The starting design was a 65-residue minibinder of two helices joined by a short loop, modelled against an intersectin-2-like protein. Its first helix lay across the target's strands and neighboring loops, and its second helix made more scattered contacts alongside.

Target sequence: LGPPASPGSRGDPRGLSGLAPFWALCPPGVPFVFLTAGHFSLLPARSQKSSGIGRLMVHVIEASELKACKPNGKSNPYCEVSLGSQSFSTRTLPDTLNPKWNFNCQFFIRDLRHDVLCLTLFDRDHFSPDDFLGRTEIPVATIRTEQEGRGPSTRRLLLHEVPTGEVWVRLDLQLFEQKSLP

Starting design: MSEIDELLDDIEDFQFDAISFVFDQMEYVSRHLSGGERDAAMEILEKLGDKLAKIFRELERRLSQ

In silico complex, binder last:
Amino acid sequence: LGPPASPGSRGDPRGLSGLAPFWALCPPGVPFVFLTAGHFSLLPARSQKSSGIGRLMVHVIEASELKACKPNGKSNPYCEVSLGSQSFSTRTLPDTLNPKWNFNCQFFIRDLRHDVLCLTLFDRDHFSPDDFLGRTEIPVATIRTEQEGRGPSTRRLLLHEVPTGEVWVRLDLQLFEQKSLP
Amino acid sequence: MSEIDELLDDIEDFQFDAISFVFDQMEYVSRHLSGGERDAAMEILEKLGDKLAKIFRELERRLSQ
């Protein structure tokens, strides 16, 4: 097993510099999962259980023109990014209607036909419940179709259930190649 | 940028790289294994990825307080 794909430009070593990737210790041609499972027997999966088919890389760049929830005309927005039972959350950015999070996450994709990416934005307040700032959803099937035509791209998604707001994302669906030999 | 913000940036970068490693292993497994071995390896990798994501989210939550 060769090393994973090189870290992206975000691989700046500033905060965790000197932390060598432990996966670089794997011998060539030996999957890491076999080495890490050496203490525990690798249990056979059920023969009919489907394998995951890929990953969806999500870059939540920014939102703009968000609803103002505070008396000062601002909000403290954060974004929940979810797909099925998987979820990630951006940091909360204070006092802005145009937060720039530049947050990256990845999702395991099991079902291209039924998986839906959901972004839900909230206003965080220390002294009251979080307010809803909008929601947008995009089926993974739609992401695949558009990506097949134009490649990965930055997209503007309008927020629903609110009078204003949009979120900018970059989506990149990467399907795993499966072994086809007997 | 504050020291906490820089630390949170580094944690987010490390989380992304760690999750990317798990997916690189999944891609390898998908390409080179089949049948029960593939399914078992994928299940382990999926659970590992889920656990890593939850740990990093909790770490960020605590550091942001």

All structures and binding outcomes described here were computed, and none was measured. Each step made substitutions in the current lead, the best design so far, which at the outset was the starting design.

The first step was D10T+S30R. Binder D10 only grazed target L16, while binder S30 packed against target F176 and hydrogen-bonded to the backbones of target E177 and K179. What the pair did to predicted binding was weaken it greatly, and it was set aside. No reliable pose emerged. Arginine may have been too bulky for a site so close to the target backbone, although D10T could also have contributed.

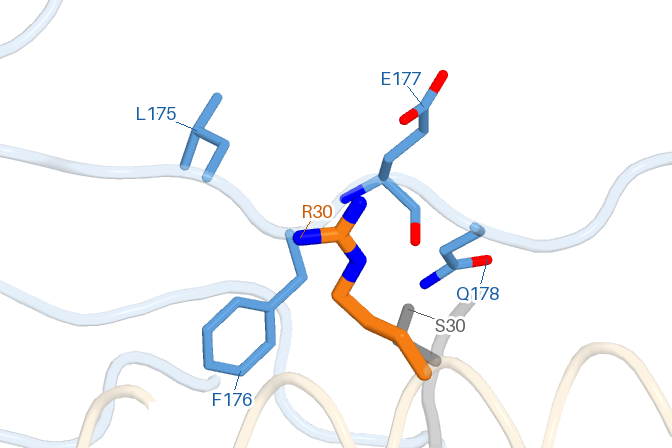
S30R laid onto the current lead's pose near target F176 and E177, with the old side chain gray, the new one orange and target residues blue. Each close-up shows one of several predicted models, with close polar atoms joined by dashes; the description keeps to bonds found in a majority of the models.

Next came D5E+S20L. Binder D5 lay at the fringe of target R91, and binder S20 hydrogen-bonded to target Q106. The variant was dropped, as it was predicted to bind far worse. It could not be placed with confidence. A leucine side chain cannot form hydrogen bonds, so the loss of a polar partner for Q106 was a plausible cause.

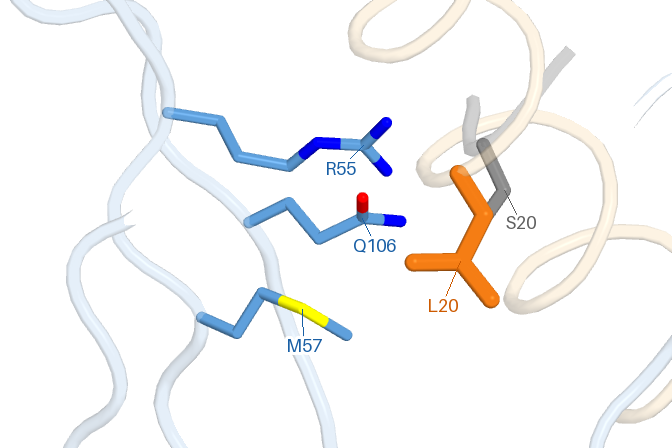
S20L laid onto the current lead's pose near target R55, M57 and Q106.

In R31W+S34L, the binder's R31 had held target E177 through a salt bridge and a backbone hydrogen bond, and its S34 had brushed target K179. The variant's predicted affinity decreased sharply, and the lead was unchanged. No dependable pose was found. Two hydrophobic side chains probably suited this charged target loop poorly, and tryptophan could not replace the salt bridge.

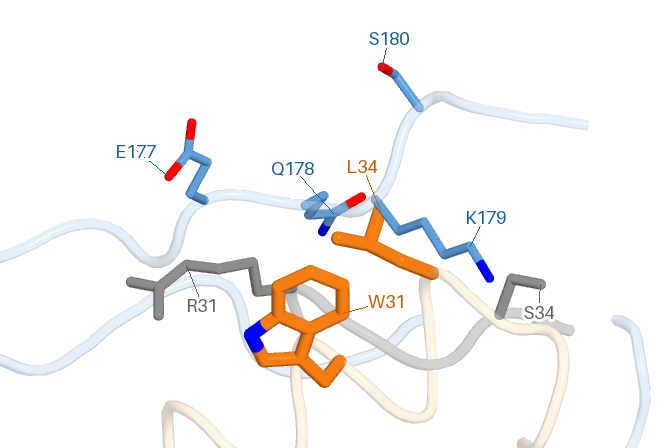
R31W+S34L laid onto the current lead's pose beside target E177, Q178 and K179.

Q15T+E43D altered two binder residues with only faint contacts, Q15 with target F88 and E43 with target K49. By the prediction, it probably left the binder binding less tightly, and it was not kept. Neither shorter side chain held a steady contact. The pose shifted, gaining some packing on target F88, F103 and C105 but losing the salt bridge from binder E12 to target R91, perhaps an unfavorable exchange.

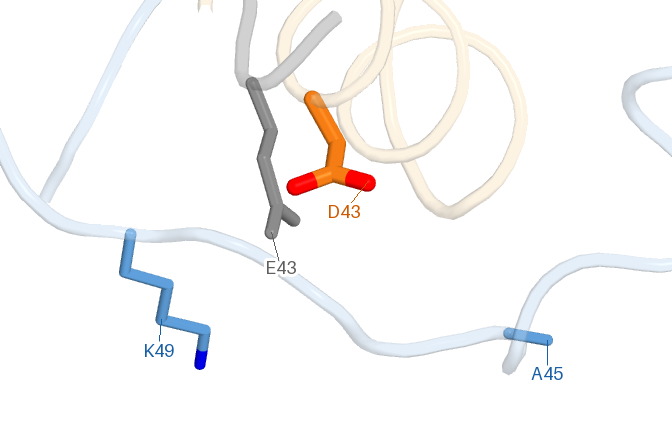
E43D with target A45 and K49.

The following step was D13F+G36L+A40L+E43A. Binder D13 packed on target R10 and binder A40 on target L43, while binder G36 skimmed target P44 and A45 and binder E43 skimmed target K49. After these substitutions, the binder showed a computed loss in affinity, so the lead stood. In a shifted pose, the new F13, L36 and L40 packed on target P13, A45 and F40, respectively, and A43 had no steady partner. The added hydrophobic packing did not explain the decline.

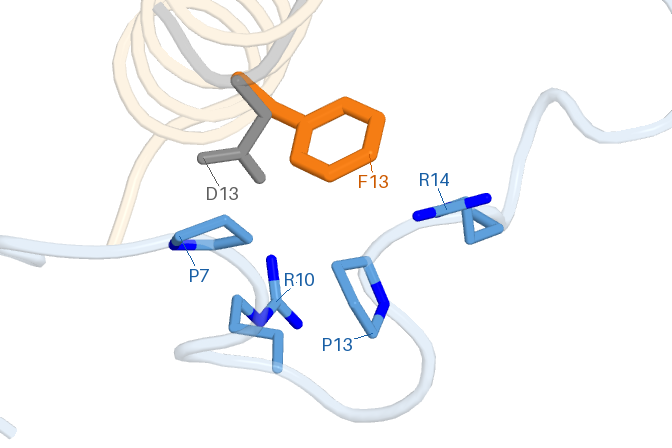
D13F with target P7, R10, P13 and R14.

E27A+E46Q removed two acidic groups from the binder. E27 had packed on target F176, and E46 had packed on target F108 and formed a salt bridge with target R110. The predicted verdict was a loss, and the pair was discarded. A27 still reached F176, but Q46 scarcely met either former partner. The pose moved, and binder R31 lost its salt bridge to target E177. A neutral amide was probably a poor replacement for the charge facing R110.

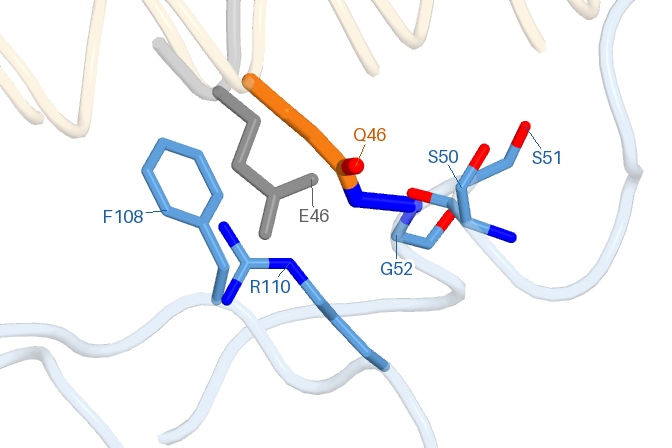
E46Q with target G52, F108 and R110.

F23Y+A53L enlarged two binder side chains. F23 sat among target R55, Q106, F107, F108 and F176, and A53 rested on target F88. The computed effect was to weaken binding greatly, and neither was retained. Y23 gained a hydrogen bond to the F108 backbone but lost F176, while L53 stayed on F88. Binder M42 also lost F176, and binder R57 lost its salt bridge to target E80. Either the hydroxyl or the larger leucine may have disturbed a close fit.

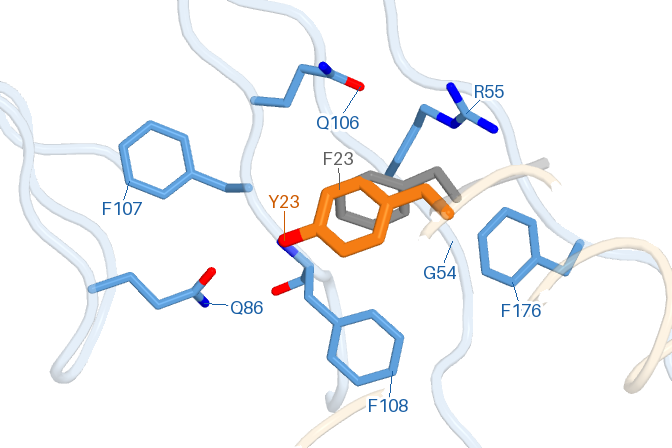
F23Y among target R55, Q106, F107, F108 and F176.

E12I+S30A replaced binder E12, which paired with target R91 and packed on target F103, and binder S30, which lay against target F176 and E177. This variant was predicted to bind much worse and was rejected. Its pose was uncertain. Isoleucine lacks the charge for R91 and alanine lacks the hydroxyl that bonded to the E177 backbone, so either loss could have been responsible.

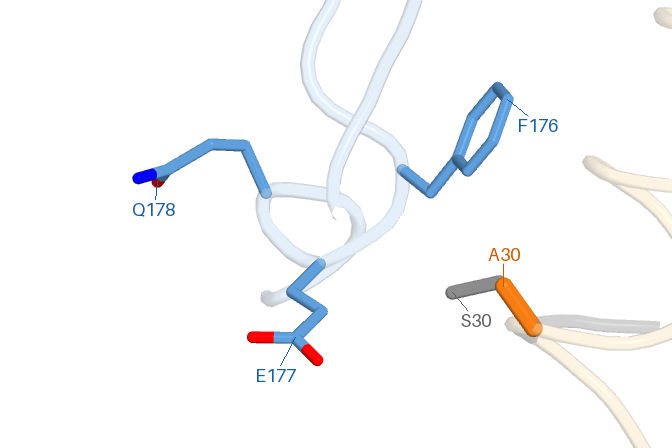
S30A with target F176, E177 and Q178.

In L8F+R38M, binder L8 had packed on target R91, and binder R38 had only glanced off target S51, Q178 and K179. Modelled affinity fell steeply, leaving the lead in place. The variant had no convincing pose. The rigid ring may have fitted poorly beside R91, though the effect of removing arginine's charge could not be separated from it.

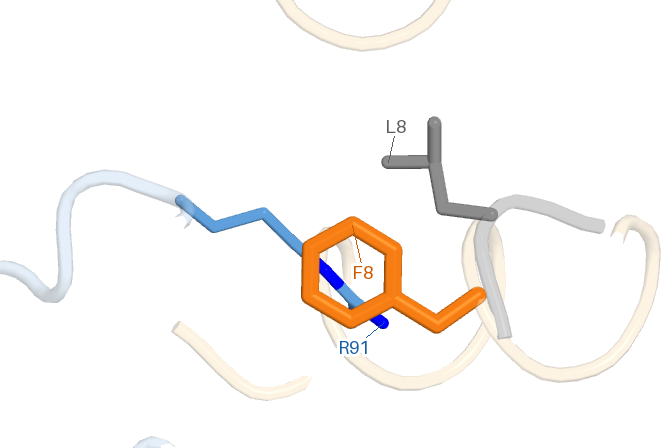
L8F laid onto the current lead's pose next to target R91.

L8N+F21W changed the binder residue on target R91 again, together with binder F21, which packed on target W23 and F32. The pair was expected to leave the binder binding far less tightly and was passed over. No trustworthy pose resulted. Asparagine offers less nonpolar surface than leucine, and tryptophan may have crowded the target's aromatic rings.

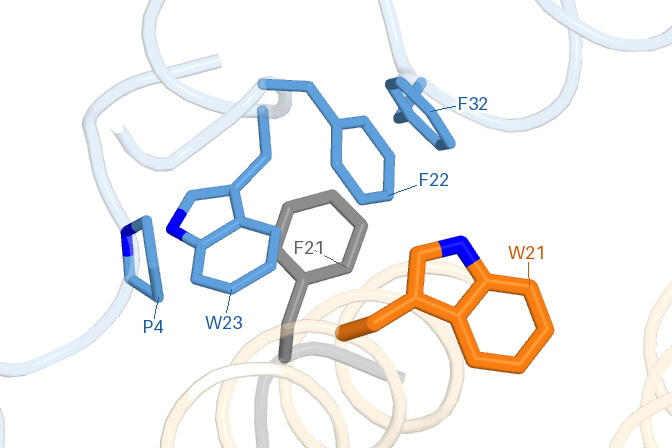
F21W laid onto the current lead's pose near target F22, W23 and F32.

S30Q+S34E lengthened two binder serines, S30 against target F176, E177 and K179, and S34 at the edge of K179. The binder then showed a large predicted loss in affinity relative to the current lead, which was kept. The complex could not be modelled confidently. Glutamine can form hydrogen bonds, but its longer reach may not have suited serine's place against the target backbone.

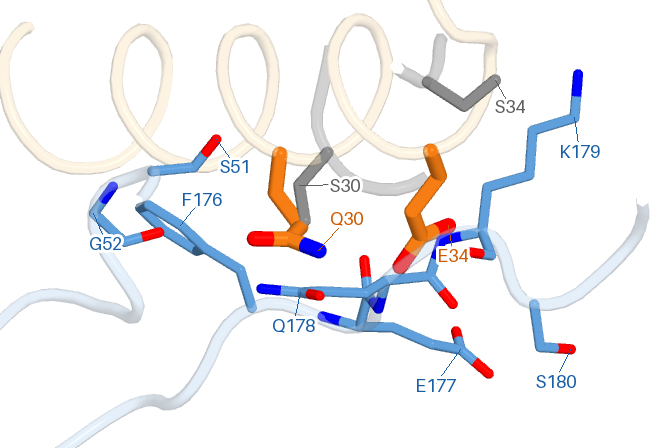
S30Q+S34E laid onto the current lead's pose along target F176 to S180.

E43D+E46H acted on the binder's second helix, where E43 brushed target K49 and E46 engaged target F108 and R110. The computed verdict was a loss, and the variant was abandoned. D43 had no steady contact. H46 packed on R110 and hydrogen-bonded to it, but the salt bridge and the F108 contact were gone. As with glutamine, the result suggested that a polar group did not replace the negative charge here.

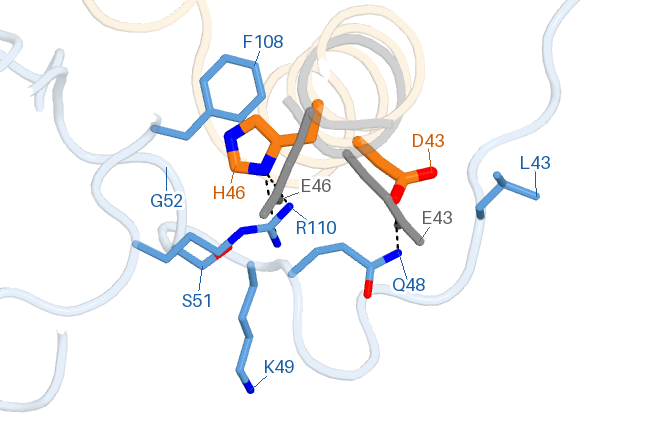
E46H+E43D with target K49, F108 and R110.

S30R was then made alone, replacing the binder serine that packed on target F176 and bonded to the backbones of target E177 and K179. It weakened predicted binding severely and was not adopted. No reliable pose emerged, so this substitution was damaging even without D10T. Together with the alanine and glutamine variants, it suggested that the site needed both a small side chain and a hydroxyl.

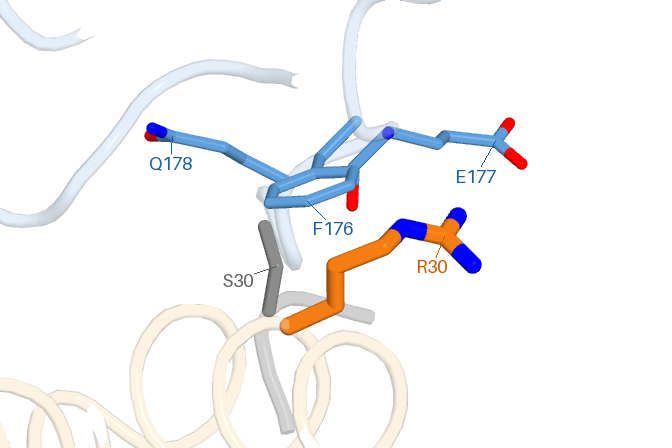
S30R laid onto the current lead's pose near target F176, E177 and Q178.

In Q15N+D24M, binder Q15 had grazed target F88, and binder D24 had formed a salt bridge with target R55. The variant was predicted to bind far worse and was dropped. Neither new residue kept a steady contact, and the shifted pose lost packing on target W23, F32 and F34. Leaving R55 without its acidic partner was the likelier cause, though it was not tested alone.

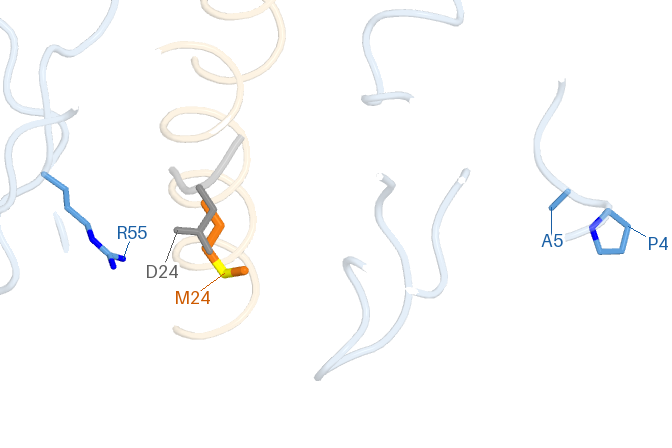
D24M with target P4, A5 and R55.

F21L+R57E replaced the binder's F21, on target W23 and F32, and its R57, which formed a salt bridge with target E80. Predicted affinity was roughly maintained, and the lead did not change. The pose shifted, L21 had no steady partner, and E57 only skirted target S87 and S89. Binder F16 gained packing on target C105. The original contacts were apparently dispensable in this combination.

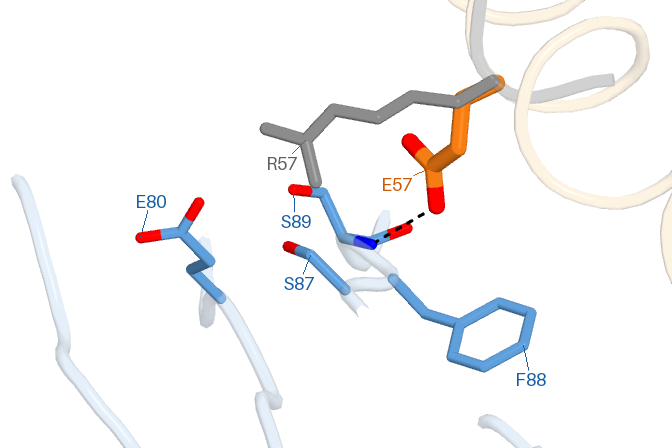
R57E with target E80, S87, F88 and S89.

I19E put a charge in place of a binder isoleucine that packed on target Q106. By the prediction, it probably left the binder binding more tightly, and the variant became the current lead. E19 packed on target F88, while some packing elsewhere on target F34, S51 and F176 was lost. Glutamate can lay its nonpolar stem against a ring while keeping its tip in water, but the contacts did not clearly explain the improvement.

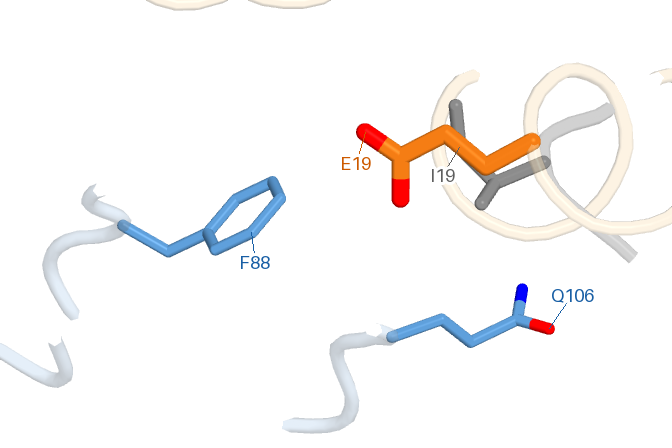
I19E with target F88 and Q106.

D10E+Q15R was made on this new lead, in which binder D10 grazed target L16 and S17 and binder Q15 grazed target F88. The binder showed a predicted gain in affinity, and both substitutions were carried forward. E10 remained peripheral, but R15 packed on target F88 and F103, and binder R38 gained packing on target Q178. Arginine's long chain and flat tip suit aromatic rings, which the shorter threonine and asparagine had not steadily reached. This may account for the gain, although D10E could have shared in it.

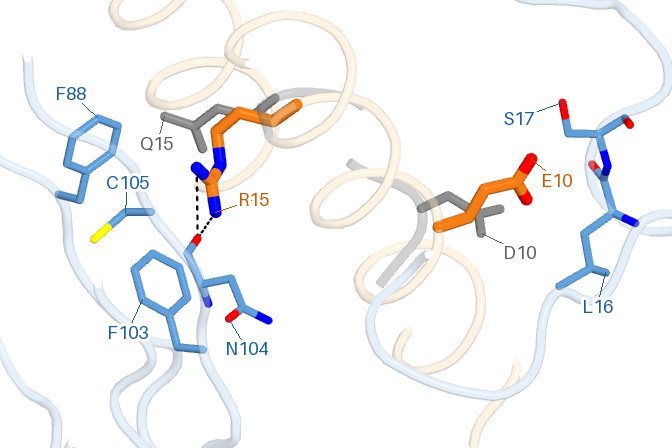
Q15R+D10E with target L16, S17, F88 and F103.

F16E+S20D+E43D+R57Q followed. Binder F16 packed on target M57, N104, C105 and Q106, and its backbone hydrogen-bonded to Q106. Binder S20 also bonded to Q106, binder E43 brushed target R46, and binder R57 hydrogen-bonded to target S87. The predicted verdict was a gain, and the variant became the current lead. E16 only grazed N104, and D43 and Q57 had no steady contacts, but D20 kept the bond to Q106, as leucine could not have done. The pose shifted, so that binder E19 bonded to the Q106 backbone and binder E27 formed a salt bridge with target R55. These polar contacts may have outweighed the lost packing, but no single substitution could be credited.

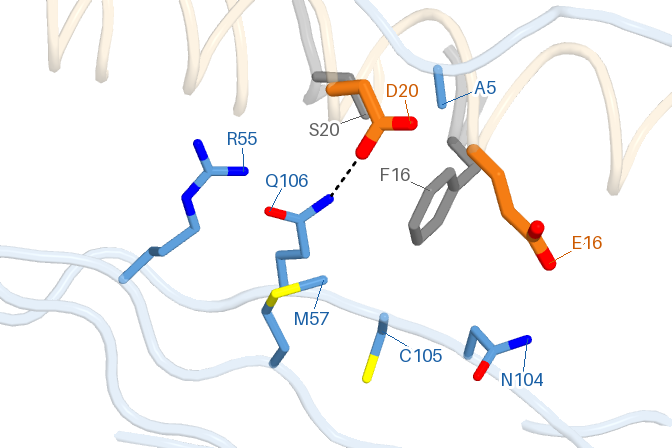
F16E+S20D with target R55, M57, N104 and Q106.

The best design overall carried D10E+Q15R+F16E+I19E+S20D+E43D+R57Q. It was predicted to bind far better than the starting design, with a confidently modelled interface.

Final design: MSEIDELLDEIEDFREDAEDFVFDQMEYVSRHLSGGERDAAMDILEKLGDKLAKIFQELERRLSQ

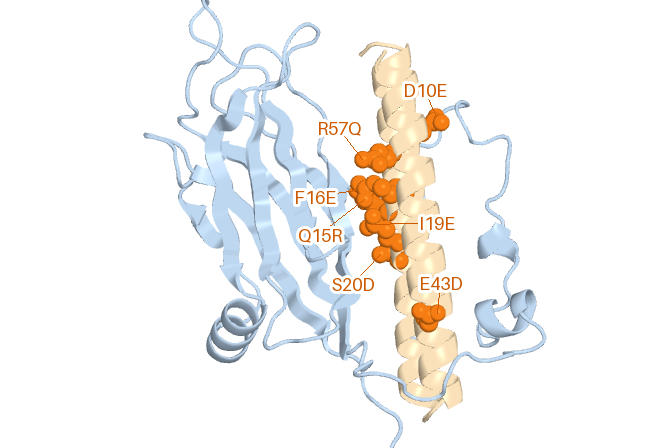
The whole final complex, with the target pale blue, the binder pale orange and the side chains that differ from the start shown as orange spheres.

For this target, the predictions favored a nonpolar patch surrounded by well-placed polar groups. In the best design, binder F23, M26 and M42 packed around target F108, with both methionines also on target F176. Binder F21 lay on target W23 and F32, although leucine was tolerated there in one combination. Acidic binder residues faced the target's arginines: D9 and E12 at R91, D24 and E27 at R55, and E46 at R110. Binder S30 and R31 held the target loop at E177.

The clearest preferences, each supported by a single substitution, were for serine over arginine at binder position 30 and glutamate over isoleucine at 19. Combined substitutions also favored arginine at 15, against target F103, and a hydrogen-bonding side chain at 20, facing target Q106. With the same caution about combined changes, the predictions argued against removing the charges at binder positions 12, 24, 31 and 46, replacing L8, or enlarging the rings at 21 and 23. No variant that added hydrophobic bulk improved predicted binding.